Substitutions in a minibinder against an alpha/beta hydrolase

Target, an alpha/beta hydrolase: MKISDTDILLVPGYGKTLPGHWLLRWRDKMANARVVKQAELHRPSKKEWLETLVEAVDAAERPVVLVAHSLGCILVAHGAHALKGKIAGAYLVAPSDWDREGLVTEFDGGDFKPIPEHPLPFPAHLVASRDDPYCDYARAEHFAKVWGTTFQYAGAAGHINLESGHGPWPEGMMSFAHFMKKLG

Starting binder: KNMSPEEIVEFLVEDFGSIPTEEAQRAKRRMLGNLTEEDIELLAALLGTDADDLARAVEEADRIMNA

Predicted complex (target, then binder):
Amino acid sequence: MKISDTDILLVPGYGKTLPGHWLLRWRDKMANARVVKQAELHRPSKKEWLETLVEAVDAAERPVVLVAHSLGCILVAHGAHALKGKIAGAYLVAPSDWDREGLVTEFDGGDFKPIPEHPLPFPAHLVASRDDPYCDYARAEHFAKVWGTTFQYAGAAGHINLESGHGPWPEGMMSFAHFMKKLG
Amino acid sequence: KNMSPEEIVEFLVEDFGSIPTEEAQRAKRRMLGNLTEEDIELLAALLGTDADDLARAVEEADRIMNA
Repeated sequence: MKISDTDILLVPGYGKTLPGHWLLRWRDKMANARVVKQAELHRPSKKEWLETLVEAVDAAERPVVLVAHSLGCILVAHGAHALKGKIAGAYLVAPSDWDREGLVTEFDGGDFKPIPEHPLPFPAHLVASRDDPYCDYARAEHFAKVWGTTFQYAGAAGHINLESGHGPWPEGMMSFAHFMKKLG
Repeated sequence: KNMSPEEIVEFLVEDFGSIPTEEAQRAKRRMLGNLTEEDIELLAALLGTDADDLARAVEEADRIMNA
């Protein structure tokens, strides 16, 4: 699969993705990347976010690769059935463990609970940080196992967001480029 | 997207040169200086730019970061 012949859909997590975040840098710099625009960022509905994601995938004119961060990774897992046969692969960064209580004050995980533990029906790669405050490292390893992803250790990288210093993220960009090369 | 040569250099310097410590900065400078021809081709495809243009931009960015 040629990288130049793909649509890259960027799937954000809970809340506003802050200016300078690597996801938005990729939106601005990558030739074929765009963000899936979700409603109610601080009161997300799995049902509505999944409908929006599937609509964005269906509207794409080229083969689709998803790049997801945090809650966006959980959304992709919930959408596995609906996305089967529609995407070439998923690059999953720092999944947030919404089965855990108290990740944020204003939202308890809603209809994103329970997190699905089934194999994903498309190639996927999971990038995890050892010290992510929203997901224990062992929990991220468990997600990789049950979803059937390849797995990448990112070091002590926090939540791999702007606060952890992940605006510029060359390691992730090259890792993503190599992931895309391996897709069929 | 359709970045000029100057914008590509700026992007590379920002992404590979934005570093909080000397050790982290040295590691990222090594990454830029160690990109293979394949890495450059993949990154060029991802950015939507010509691989030869990117290779020249990588050389210029490396010079800037080591100045």

The structures and binding effects described here, however plausible, are computed rather than measured.

The first variant changes binder methionine 3 to histidine and lysine 28 to arginine. The methionine, in a loop, rests against target Lys29, and the lysine, on helix 2, against target Pro170. The pair ranks far higher and becomes the baseline. Both contacts persist, while His3 adds a hydrogen bond to the target's Lys29 backbone, and Arg28 adds one to its Pro168 backbone and a salt bridge to its Glu171. These polar links probably explain the gain, though neither substitution can be credited alone.

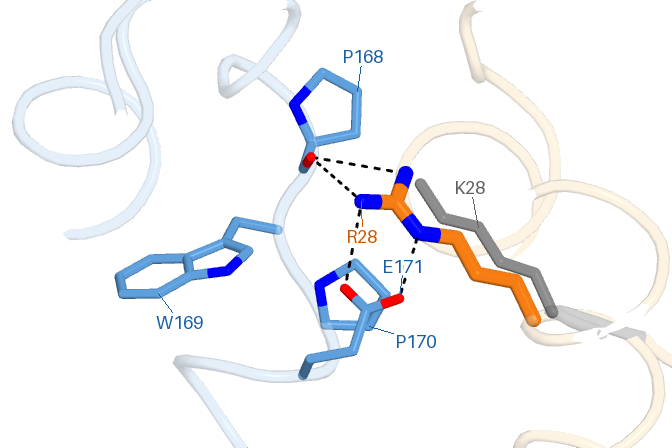
Lysine 28 to arginine beside target Pro168, Pro170 and Glu171, with the old side chain gray, the new orange and the target blue. The close-ups each come from a single predicted structure, whose polar contacts are dashed; only those that persist from model to model count as bonds in the text.

Next come lysine 1 to glutamate and aspartate 39 to isoleucine. Lys1 hydrogen-bonds to the target backbone at Arg27, Met30 and Ala33; Asp39, on helix 3, touches target Met174 and hydrogen-bonds to His178. This variant ranks lower. Ile39 lies against both partners, but Glu1 holds nothing steadily, plausibly because a carboxylate cannot donate hydrogen bonds to backbone carbonyls.

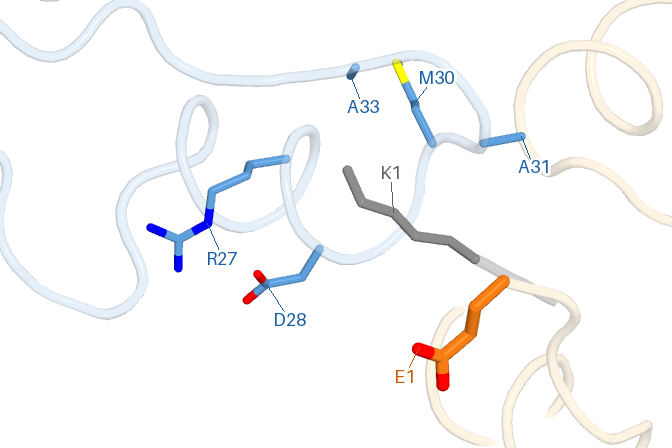
Lysine 1 to glutamate, with target Arg27, Met30 and Ala33.

On helix 1, phenylalanine 11 to tyrosine is paired with aspartate 15 to histidine. Phe11 sits against target Arg25, Lys29 and Met173, while Asp15 forms a salt bridge with target Arg25 and touches Pro168. The variant comes out far behind in the prediction. It cannot be placed reliably on the target, so contacts offer no explanation.

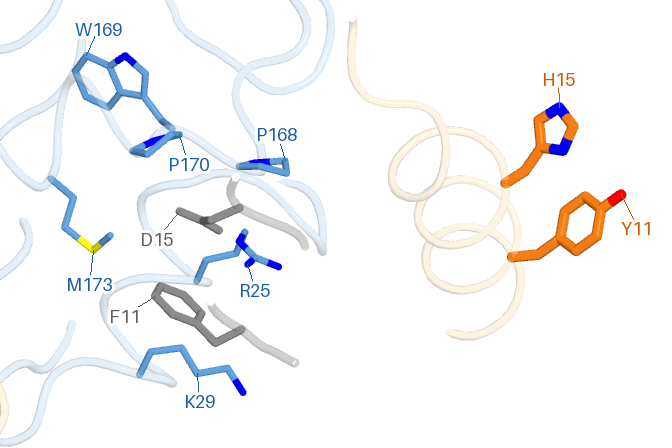
Phenylalanine 11 to tyrosine and aspartate 15 to histidine, overlaid on the baseline pose near target Arg25, Lys29, Pro168 and Met173.

Aspartate 15 to glutamate, made alone, lengthens that same partner of target Arg25 and Pro168. It is predicted to strengthen binding and is carried forward. Glu15 keeps both contacts, and its extra methylene apparently lets it reach target Met173 and hydrogen-bond to the Trp169 backbone.

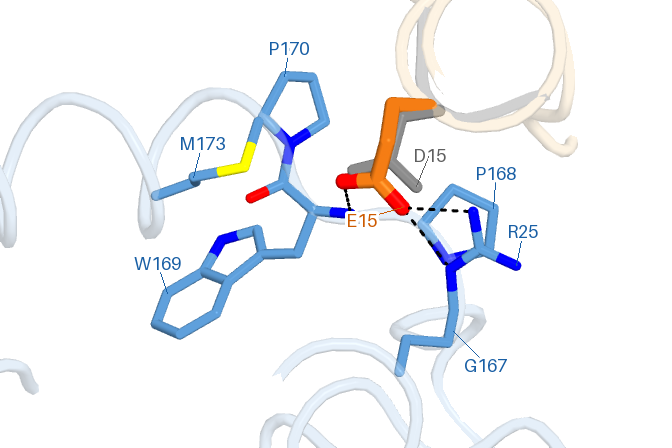
Aspartate 15 to glutamate among target Arg25, Pro168, Trp169 and Met173.

Lysine 1 to arginine, with glutamate 15 to aspartate, alters the residues bonded to the target backbone around Met30 and at Trp169. This combination ranks far lower. Arg1 finds no lasting partner, and Asp15 loses target Trp169 and Met173. The reversal presumably accounts for part of the drop, and positive charge alone seems insufficient to hold position 1 in place.

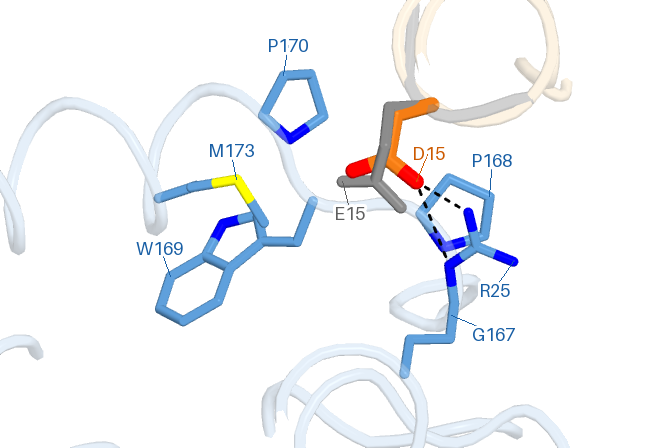
Glutamate 15 to aspartate among target Arg25, Pro168, Trp169 and Met173.

Isoleucine 19 to glycine, in a loop, and glutamine 25 to arginine, on helix 2, replace binder residues with no persistent target contact. The variant comes out ahead in the prediction, and both substitutions join the baseline. Neither new residue engages the target steadily either, so the contacts leave this gain unexplained.

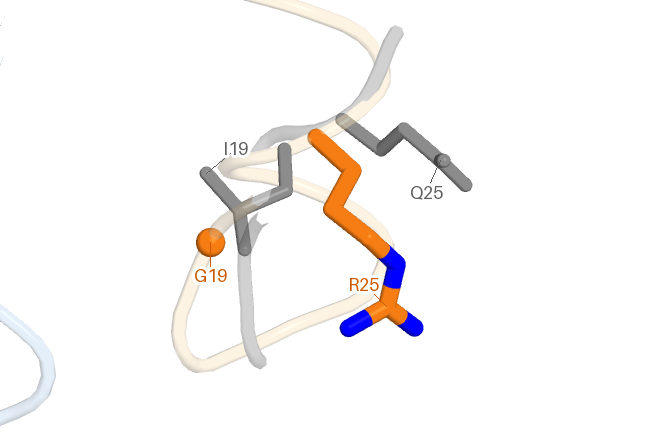
Isoleucine 19 to glycine and glutamine 25 to arginine, with no target residue near enough to draw.

Lysine 1 to methionine is combined with leucine 42 to tyrosine. Lys1 bonds to the target backbone, and Leu42, on helix 3, nestles among target Ile3, Ala177, His178 and Lys181. Together the substitutions are expected to reduce affinity. Met1 makes no stable contact, and Tyr42 retains only target Lys181. The missing side-chain amine, a ring too bulky for the site, or both could be responsible.

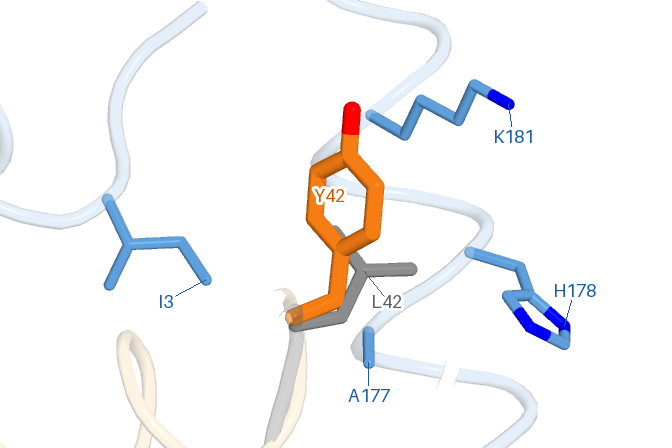
Leucine 42 to tyrosine, with target Ile3, Ala177, His178 and Lys181.

Another variant changes phenylalanine 11 to aspartate and arginine 28 to phenylalanine. Phe11 covers target Lys29 and Met173, while Arg28 engages target Pro168, Pro170 and Glu171. The result is predicted to weaken binding. Asp11 only grazes target Lys29, Phe28 keeps just Pro170, and binder Lys1 loses its hydrogen bonds. Lost packing and polar links probably outweigh gains elsewhere, including a salt bridge from binder Glu14 to target Lys29.

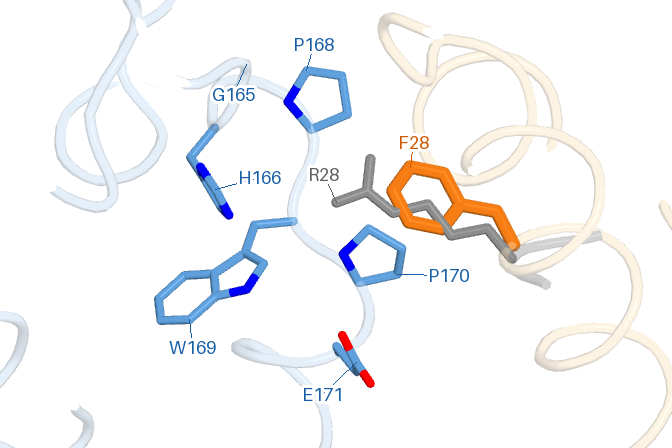
Arginine 28 to phenylalanine beside target Pro168, Pro170 and Glu171.

Glutamate 38 to tyrosine replaces a helix 3 residue that forms a salt bridge with target Lys181. The ranking is essentially unchanged, and the baseline stays. Tyr38 leans on target His178 instead, suggesting that the salt bridge is worth little or that the new packing offsets its loss.

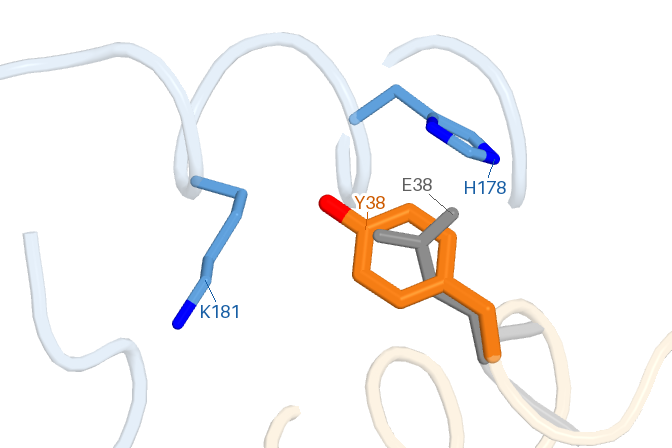
Glutamate 38 to tyrosine near target His178 and Lys181.

Arginine 28 to glutamine and leucine 42 to glutamate involve the target's Pro168 to Glu171 stretch and its patch around Ile3 and Ala177, respectively. The pair is predicted to be harmful. Gln28 still touches target Pro170 and hydrogen-bonds to Glu171, but lacks the backbone bond and salt bridge. Glu42 pairs with target Lys181 and abandons leucine's other neighbors, likely because a charge suits that largely nonpolar patch poorly. Either loss could contribute.

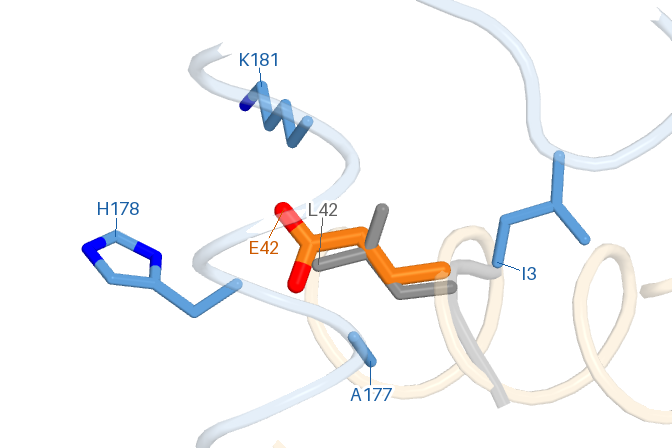
Leucine 42 to glutamate, with target Ile3, Ala177, His178 and Lys181.

Glutamate 15 to serine comes with leucine 47 to phenylalanine. Glu15 contacts target Arg25, Pro168, Trp169 and Met173; Leu47, on helix 3, touches target Lys29. The variant ranks about level and is not kept. Ser15 manages only a hydrogen bond to target Arg25, while binder Phe47 and Phe16 both gain target Met173. The added aromatic packing may compensate for serine's shorter reach.

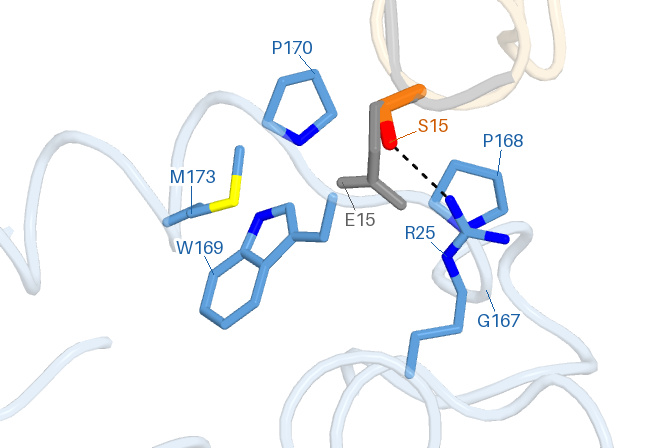
Glutamate 15 to serine among target Arg25, Pro168, Trp169 and Met173.

Glutamate 14 to asparagine alters a helix 1 salt bridge to target Arg25, and the accompanying glutamate 22 to proline affects a helix 2 position without steady target contact. The pair is predicted to be harmless, leaving the baseline in place. Asn14 merely brushes target Arg25 and Pro168, and Pro22 remains unengaged. Binder Glu15 still pairs with that arginine, which may suffice.

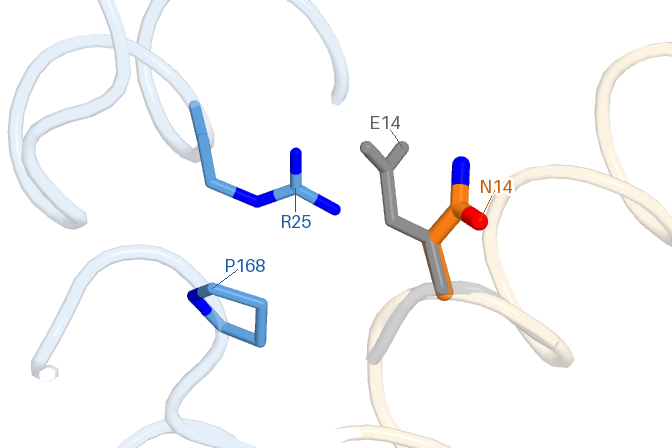
Glutamate 14 to asparagine near target Arg25 and Pro168.

The same salt bridge is involved in glutamate 14 to glutamine, here with methionine 65 to valine, off the interface on helix 4. This variant comes out roughly even in the prediction and is set aside. Gln14 hydrogen-bonds to target Arg25 and Val65 has no regular target partner, so the charge at position 14 again looks dispensable.

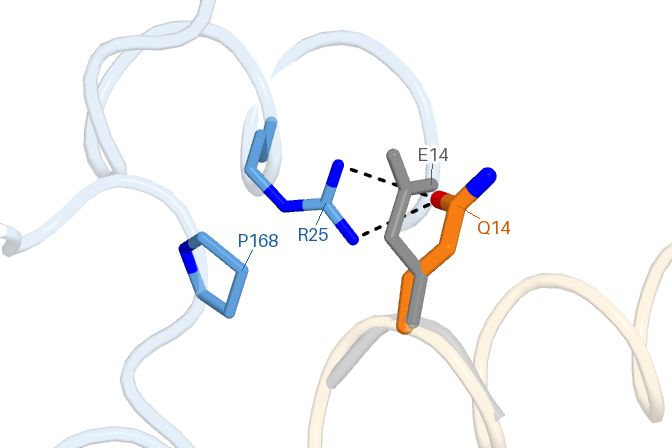
Glutamate 14 to glutamine near target Arg25 and Pro168.

Aspartate 39 to asparagine neutralizes the side chain that meets target Met174 and His178. Expected affinity stays about the same, and the baseline keeps aspartate. Asn39 preserves both the packing and the hydrogen bond, which apparently need no charge.

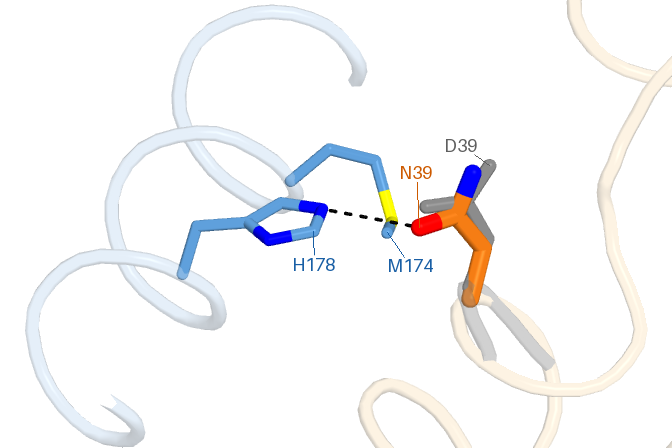
Aspartate 39 to asparagine beside target Met174 and His178.

Methionine 31 to glutamate is tried with aspartate 39 to leucine. Met31, on helix 2, lies across target Pro170, Glu171 and Met174, and Asp39 bonds to target His178. The variant ranks alongside the baseline without replacing it. Glu31 keeps only target Met174, while Leu39 rests on Met174 and His178 without a hydrogen bond. This tolerance suggests that losing Lys1 was the greater problem in the earlier Ile39 variant.

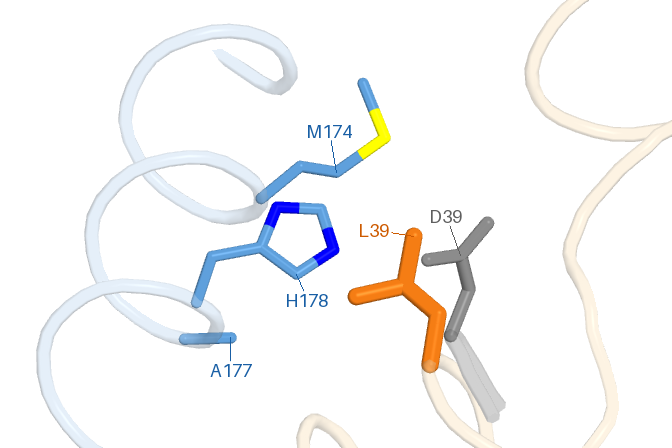
Aspartate 39 to leucine beside target Met174, Ala177 and His178.

Arginine 28 to histidine changes the partner of target Pro168, Pro170 and Glu171, together with glutamate 59 to alanine at a noncontacting helix 4 position. Predicted binding is little changed, and neither is adopted. Ala59 stays off the interface, while His28 lies against target Pro170 and Glu171 and hydrogen-bonds to the latter. Packing on both residues, plus that bond, may stand in for arginine's interactions.

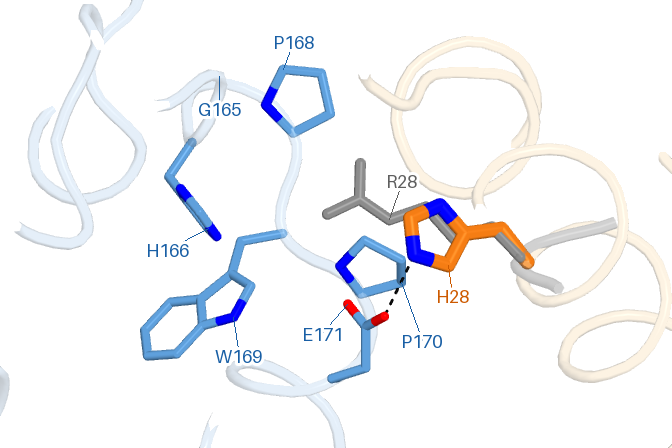
Arginine 28 to histidine beside target Pro168, Pro170 and Glu171.

The best design overall carries His3, Glu15, Gly19, Arg25 and Arg28. It ranks far higher than the start, and its interface is predicted with confidence.

Its sequence: KNHSPEEIVEFLVEEFGSGPTEEARRARRRMLGNLTEEDIELLAALLGTDADDLARAVEEADRIMNA

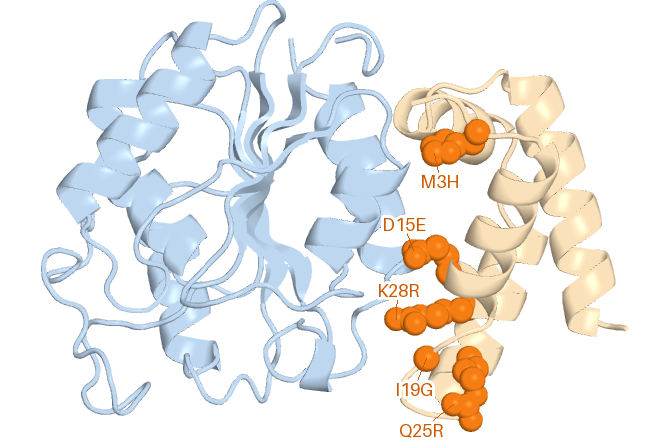
The whole final complex, with the target pale blue, the binder pale orange and side chains that differ from the start as orange spheres.

The predictions favor a binder that combines nonpolar packing with hydrogen bonds to the target's backbone. Those bonds come from lysine at position 1 and histidine at 3 near target Lys29, glutamate at 15 reaching target Trp169, and arginine at 28 reaching target Pro168. Glutamate over aspartate at 15 is the only gain isolated to one substitution, although serine there is tolerated alongside Phe47, and histidine appears acceptable at 28. For packing, the favored design places Phe11 against target Lys29 and Met173, and Leu42 and Leu46 against target Ile3 and Ala177, though Leu46 is never varied.

Binder positions 14, 38 and 39 seem not to need their charges. The changes to avoid, with the caution that each appears only in paired substitutions, are replacing Lys1, putting tyrosine or an acid at 11 or 42, histidine at 15, and phenylalanine or glutamine at 28.